A leucine nestled among hydrophobic binder side chains marks this site on the target, a helix-turn-helix domain protein from Desulfovibrionaceae.

Target sequence: MEEKIIEGSDNVFADLGLPDPEERAYKADLIMVLESIIKRRGLTQVETARLCGTDQGTLSKVLRGRVGLVSTDRLLRWIGCLGGSVRITVDETPDHVPGPVSVCFLPACP

Starting minibinder, 73 residues: PFNLSARQRAALARRVDRFDAATDPAERRRLVEEMVRVFSEVMPGNTETVLQYAKTPLGQNRLVFAVNQLLAQ

Modelled complex:
């Protein structure tokens, strides 16, 4: 039995029928984490791009949701460049049930 | 399913622009609900499911990201 009952509210990209919904979802969450850090630190996009080693144009497009312009690896690096600490926790699901990739922003997590 | 008319795309784009500029939580929620209504014209069976995203700021941001991706196509 699926241990988490999902009524289609966990992944908006799947609910809208977009391709690659799992990848779109966790990249979107990583981008939202990145934006939250930028806001808390009072950084401009120009300052952020400099700290991340990218150009302001690319950063702007990514922040508006152009997830195809950025890899997950690059997003993790950008978070680190801005002083974010990334922890990856892997729990094994029961009975080989496929597990989701999820992002939890620690100030909102217990 | 993803074939939005030019009118529907413009309606979504305007709401996204307003959402990006808005700071009032009630206005942000209302704008997302309006975006969901545009989707209901092409995906009526999913309206209730998609409307749940309007309930929280996280859901709102996720829906807006999806709208921006659709508009970029």
């Amino acid at each position: 039995m699926e241990e988490k009952i999902i009524e289609g509210s966990d992944n908006v990209f799947a609910d809208l029928g977009l391709p690659d919904p799992e990848e779109r979802a966790y990249k979107a969450d990583l981008i939202m984490v990145l934006e939250s850090i930028i806001k808390r630190r009072g950084l401009t996009q120009v300052e952020t791009a400099r700290l991340c080693g990218t150009d302001q144009g690319t950063l702007s497009k990514v922040l508006r949701g152009r997830v195809g312009l950025v890899s997950t690896d690059r997003l993790l690096r950008w978070i680190g460049c801005l002083g974010g600490s990334v922890r990856i926790t892997v729990d094994e699901t029961p009975d080989h049930v496929p597990g989701p990739v999820s992002v939890c922003f620690l100030p909102a997590c217990p | 399913p993803f074939n939005l008319s030019a009118r529907q795309r413009a309606a979504l784009a305007r709401r996204v622009d307003r959402f990006d500029a808005a700071t009032d939580p009630a206005e942000r929620r209302r704008l997302v609900e309006e975006m969901v209504r545009v989707f209901s014209e092409v995906m009526p069976g999913n309206t209730e499911t998609v409307l749940q995203y309007a309930k929280t700021p996280l859901g709102q941001n996720r829906l807006v990201f999806a709208v921006n991706q659709l508009l970029a196509q």

That leucine is target L16. Every change below is made in the binder. Structures and binding outcomes alike are computed, and none has been checked by experiment.

## Trial 1

The change is F to L at position 65, in helix 4, where the ring contacts target F13, A28, I31, M32 and G65. Through this change, predicted affinity rises sharply, and the variant becomes the running best. Leucine keeps A28 and M32, while binder L58 gains target F105. The smaller side chain may let the helix seat better.

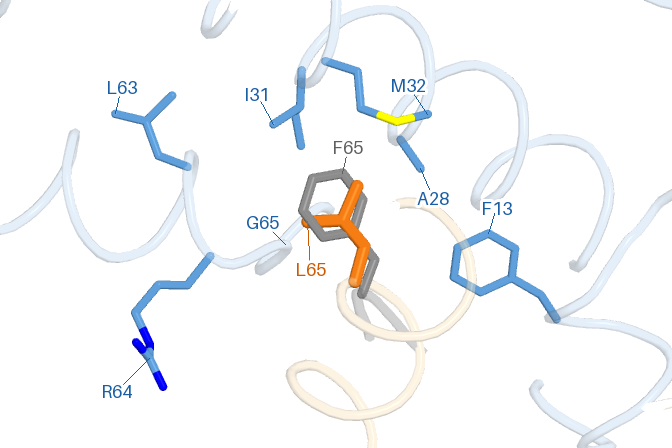
F to L at position 65 (old side chain gray, new orange), with target residues including F13, A28 and M32 in blue. These views use one predicted model apiece and draw its polar contacts as dashes; some don't hold up in repeat predictions, and the text doesn't count them.

## Trial 2

F to Y at position 39, which rests on target L16 from helix 2, accompanies Q to M at position 69, which hydrogen-bonds from helix 4 to target R24 and the G65 backbone. In silico, the pair should leave affinity about the same, and it is not kept. Tyrosine adds a hydrogen bond to the L16 backbone, while methionine trades hydrogen bonds for packing, so gains and losses may cancel.

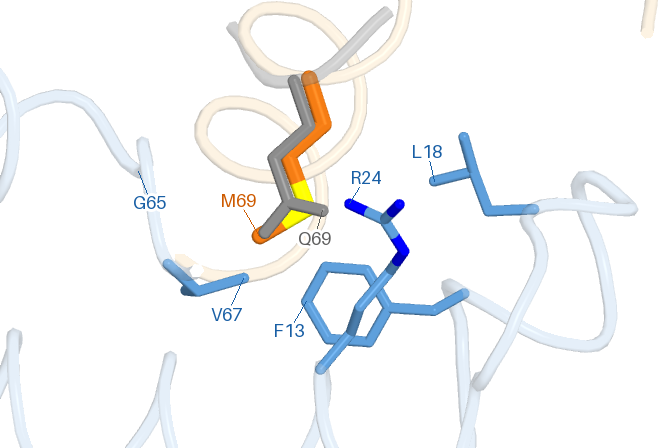
Q to M at position 69, with target F13, L18 and R24.

## Trial 3

D to W at position 17 replaces a helix 1 salt-bridge partner of target R64, and L to V at position 70 shortens a helix 4 residue touching target L18. The prediction: no real change in binding, so the running best stands. Tryptophan finds no lasting contact and valine still reaches L18, suggesting that this salt bridge is dispensable.

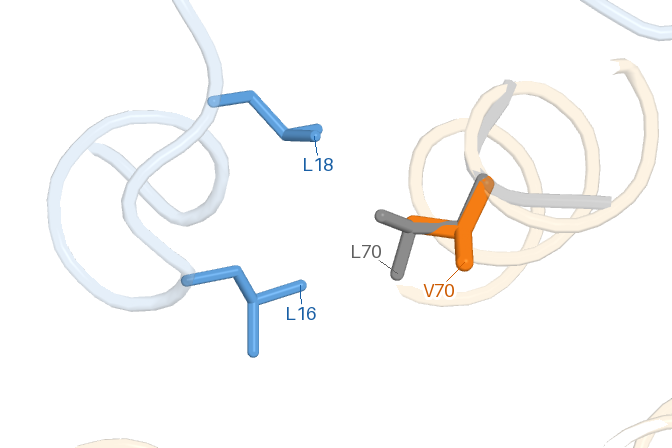
L to V at position 70, with target L16 and L18.

## Trial 4

Helix 4 receives L to F at position 58, which contacts target M32 and F105, and L to F at position 65, which contacts target A28 and M32. This sequence is predicted to bind far more loosely and is dropped. Binder F58 has no stable contact, and binder F65 and N61 both miss M32. The rings may be too bulky here, though their effects are not separated.

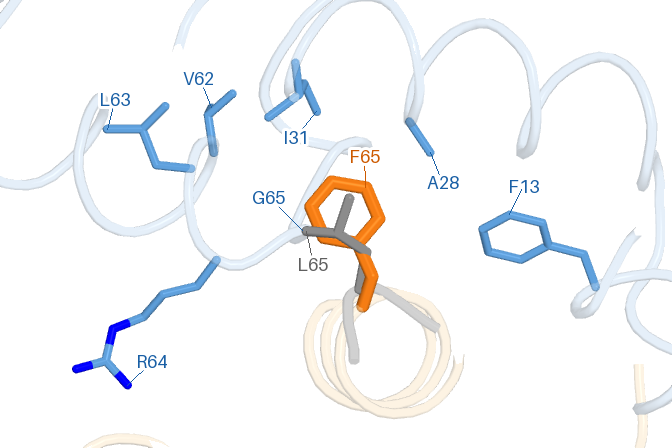
L to F at position 65, with target A28, I31, R64 and G65.

## Trial 5

Helix 3 receives N to M at position 46, which hydrogen-bonds to the target D15 backbone, and V to L at position 50, which touches target L16. With these changes, modelled affinity rises, and both carry forward. Methionine lies against D15, leucine stays on L16, and binder Q69 regains packing with target R24. Either larger side chain may cover this patch more fully.

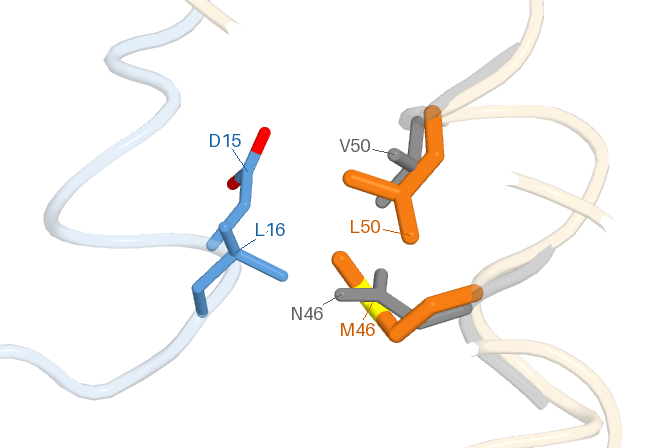
N to M at position 46 and V to L at position 50, with target D15 and L16.

## Trial 6

M to Y at position 43, a loop residue on target L16, joins T to K at position 49, which grazes target D15 from helix 3. By computation, affinity should hardly move, and neither is kept. Lysine pairs with D15 and hydrogen-bonds to the target S9 backbone, perhaps offsetting tyrosine's departure from L16.

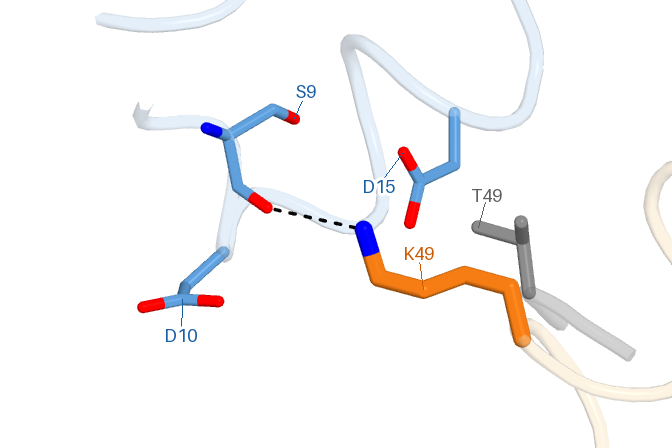
T to K at position 49, with target S9, D10 and D15.

## Trial 7

The changes are Y to K at position 53, which hydrogen-bonds from helix 3 to target D15 and the V12 backbone, and Q to L at position 69, which bonds to target R24 and G65. The computed result: a much worse binder, set aside. Lysine touches V12 and forms a salt bridge with D15, while leucine retains only packing against R24. Lost backbone hydrogen bonds are a plausible cost, but neither change is isolated.

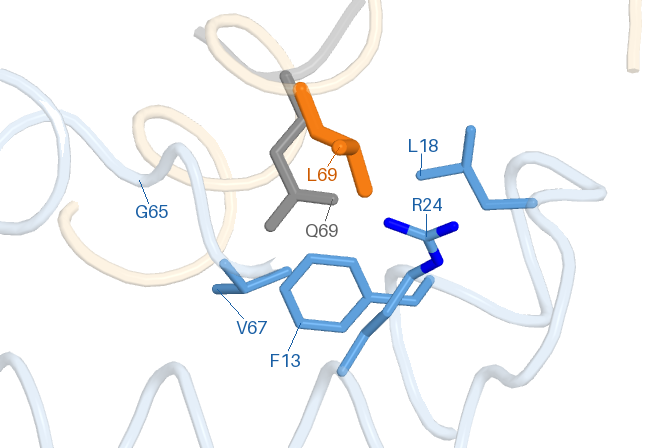
Q to L at position 69, with target F13, R24, G65 and V67.

## Trial 8

D to F at position 17 replaces an aspartate paired with target R64. The variant is expected to bind about as tightly and is not retained. The ring makes no persistent contact, and binder D20 and N68 also lose their bonds to R64. These polar links may be worth little because water competes for them.

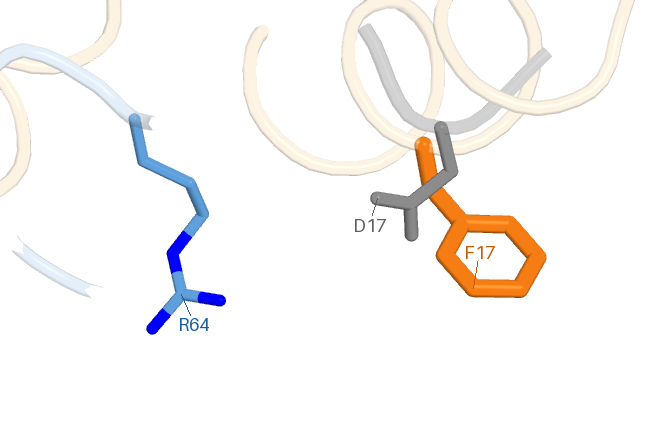
D to F at position 17, with target R64.

## Trial 9

D to W at position 17, the partner of target R64, comes with A to E at position 72, which touches target R66 from helix 4. Under these changes, predicted affinity holds steady, as does the running best. Tryptophan stays off the target and glutamate forms a salt bridge with R66, apparently exchanging one modest charge pair for another.

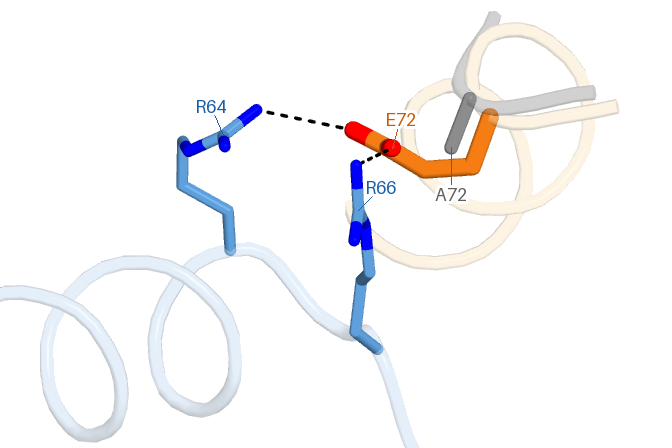
A to E at position 72, with target R64 and R66.

## Trial 10

F to W at position 39 enlarges the ring lying against target L16. In silico, this should lower affinity greatly, and it is rejected. Tryptophan still touches L16, and binder D20 loses its bridge to target R64, a loss tolerated in trial 8. The contacts do not explain the drop, though crowding around L16 is possible.

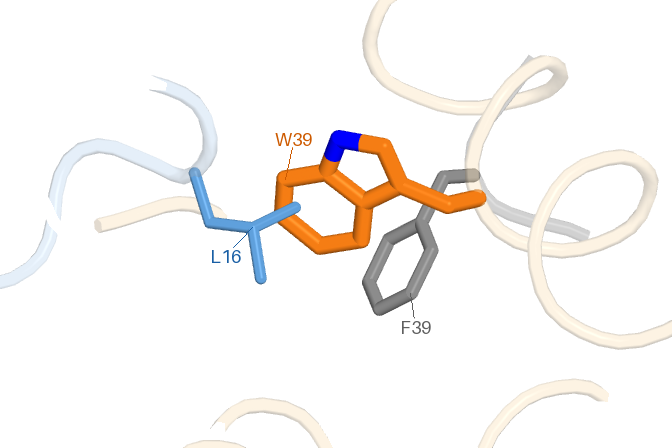
F to W at position 39, with target L16.

## Trial 11

L to F at position 65, which contacts target A28, M32 and R64, is paired with A to H at position 66, which sits against target V12 and F13. The modelled outcome: a far worse binder, not kept. The pose shifts, histidine lands on target L16 and L18, and binder Q69 loses packing with target F13 and R24. Although phenylalanine touches more residues, the combined bulk probably displaces helix 4.

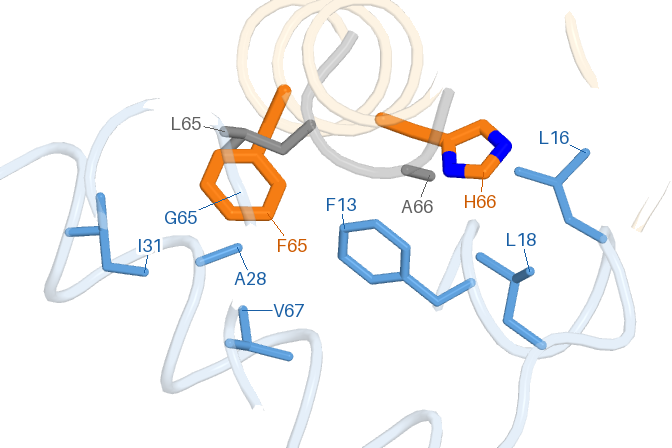
L to F at position 65 and A to H at position 66, with target F13, L16, L18 and A28.

## Trial 12

Q to R at position 73 alters the binder's last residue, which only brushes target L18. The sequence is predicted to bind with similar tightness, leaving the running best in place. The new residue's backbone hydrogen-bonds to target R64 while binder D20 and N68 let go of it, which again suggests that contacts there are exchangeable.

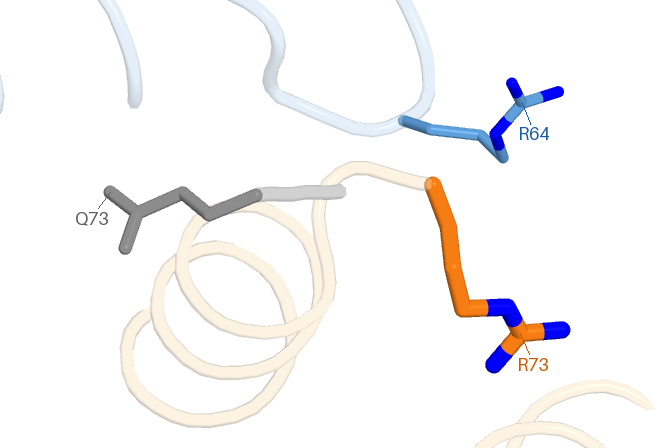
Q to R at position 73, with target R64 and the old binder overlaid on the new pose.

## Trial 13

V to A at position 16, in helix 1 and scarcely reaching target R64, accompanies L to I at position 58, which rests on target M32. Through this pair, computed affinity rises, giving a new running best. Alanine has no regular target contact and isoleucine stays on M32, so the contacts neither explain the gain nor assign it to one change.

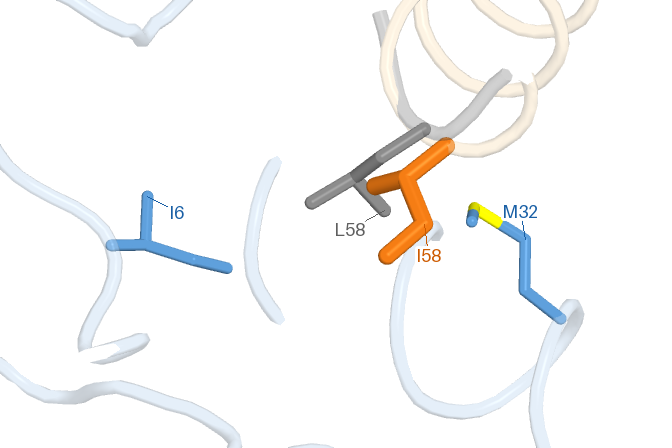
L to I at position 58, with target I6 and M32.

## Trial 14

F to L at position 39, on target L16, joins Q to E at position 69, which hydrogen-bonds to target R24 and G65. In the model, these changes should lower affinity, and they are dropped. Glutamate gains a salt bridge with R24 and bonds to the backbone of target V67 and G68, but leucine hardly reaches L16. Thinner packing or the cost of burying a charge could be responsible.

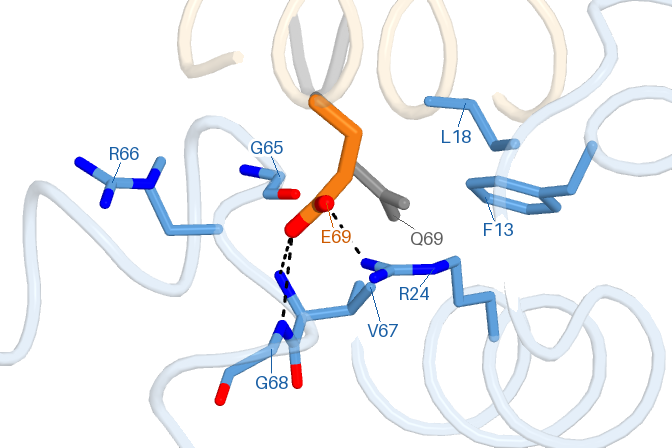
Q to E at position 69, with target R24, V67 and G68.

## Trial 15

L to V at position 65, which touches target A28, M32 and R64, is combined with Q to E at position 69, the partner of target R24 and G65. The prediction: a worse binder, not carried forward. Valine keeps A28 but misses M32, and glutamate bridges to target R24 and R66. Valine may be too short, or the new charge may cost more than its bridges return.

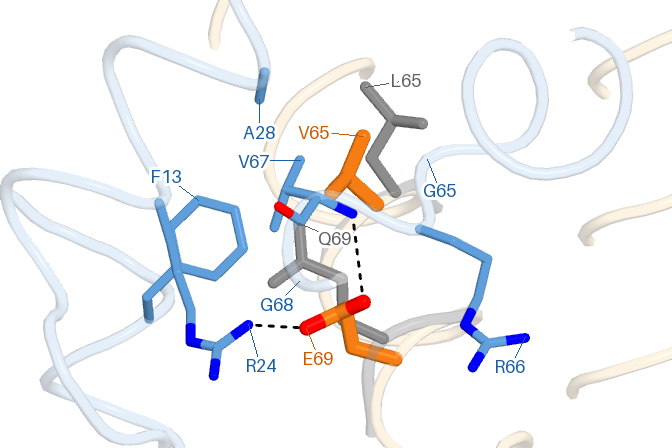
L to V at position 65 and Q to E at position 69, with target R24, A28 and R66.

## Trial 16

Helix 4 receives R to K at position 62, which pairs with target D29 and touches target M32, and Q to R at position 69, which bonds to target R24 and G65. This sequence is expected to bind much more loosely and is discarded. Lysine preserves the old contacts, but arginine loses the hydrogen bonds and sits close to R24, making charge repulsion a likely contributor.

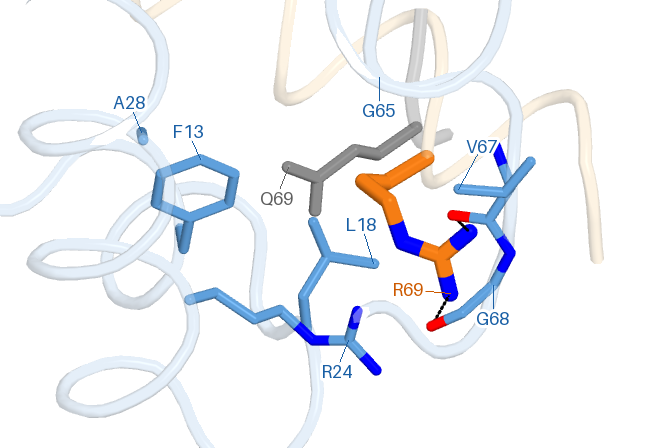
Q to R at position 69, with target L18, R24 and G68.

## Trial 17

D to Y at position 20 replaces the other helix 1 aspartate paired with target R64. With this change, predicted affinity holds roughly steady, and the running best stands. Tyrosine lies against R64, so packing may substitute for a salt bridge of little value.

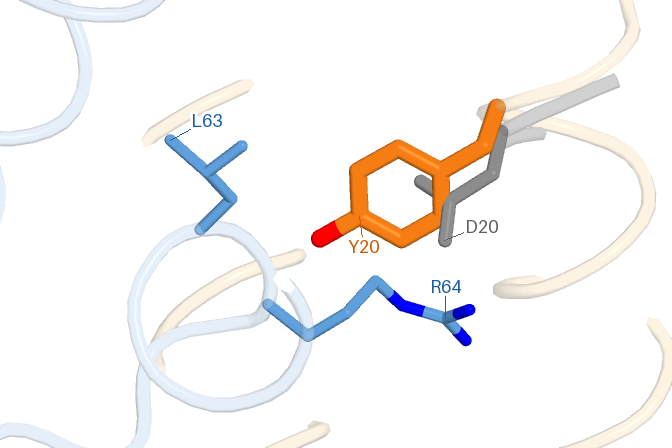
D to Y at position 20, with target L63 and R64.

## The resulting design

The overall best is the trial 13 variant, predicted to bind far better than the start. It carries V to A at position 16, N to M at position 46, V to L at position 50, L to I at position 58 and F to L at position 65.

Final sequence: PFNLSARQRAALARRADRFDAATDPAERRRLVEEMVRVFSEVMPGMTETLLQYAKTPIGQNRLVLAVNQLLAQ

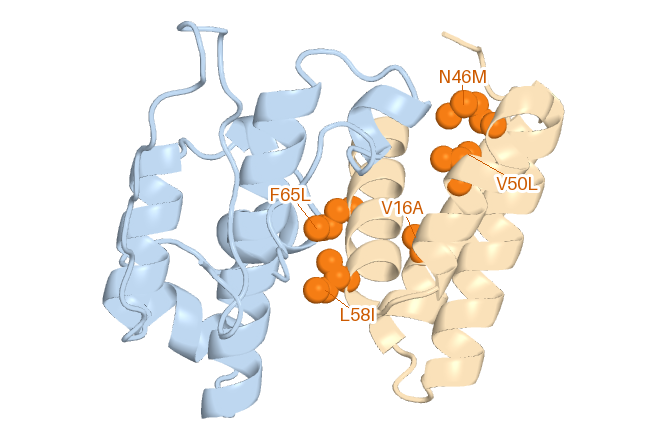
The whole final complex, with the target pale blue, the binder pale orange and side chains that differ from the start as orange spheres.

The predictions favor medium-sized aliphatic side chains where binder helix 4 meets target A28 and M32. Leucine at position 65 has the clearest support, with isoleucine at 58 and a small alanine at 66 alongside it. Around target D15 and L16, they favor phenylalanine at binder position 39, with methionine at 46 and leucine at 50 as a pair. They also favor keeping binder Y53 and Q69, neutral residues that hydrogen-bond to the target backbone, although that evidence comes from paired changes and one variant tolerates methionine at 69.

Predicted binding suffers with tryptophan at 39, and in variants carrying rings at 58, 65 or 66 or either charge at 69. Salt bridges to target R64 and R66 appear to matter little, so the predictions favor well-sized hydrophobic packing over additional charge pairs.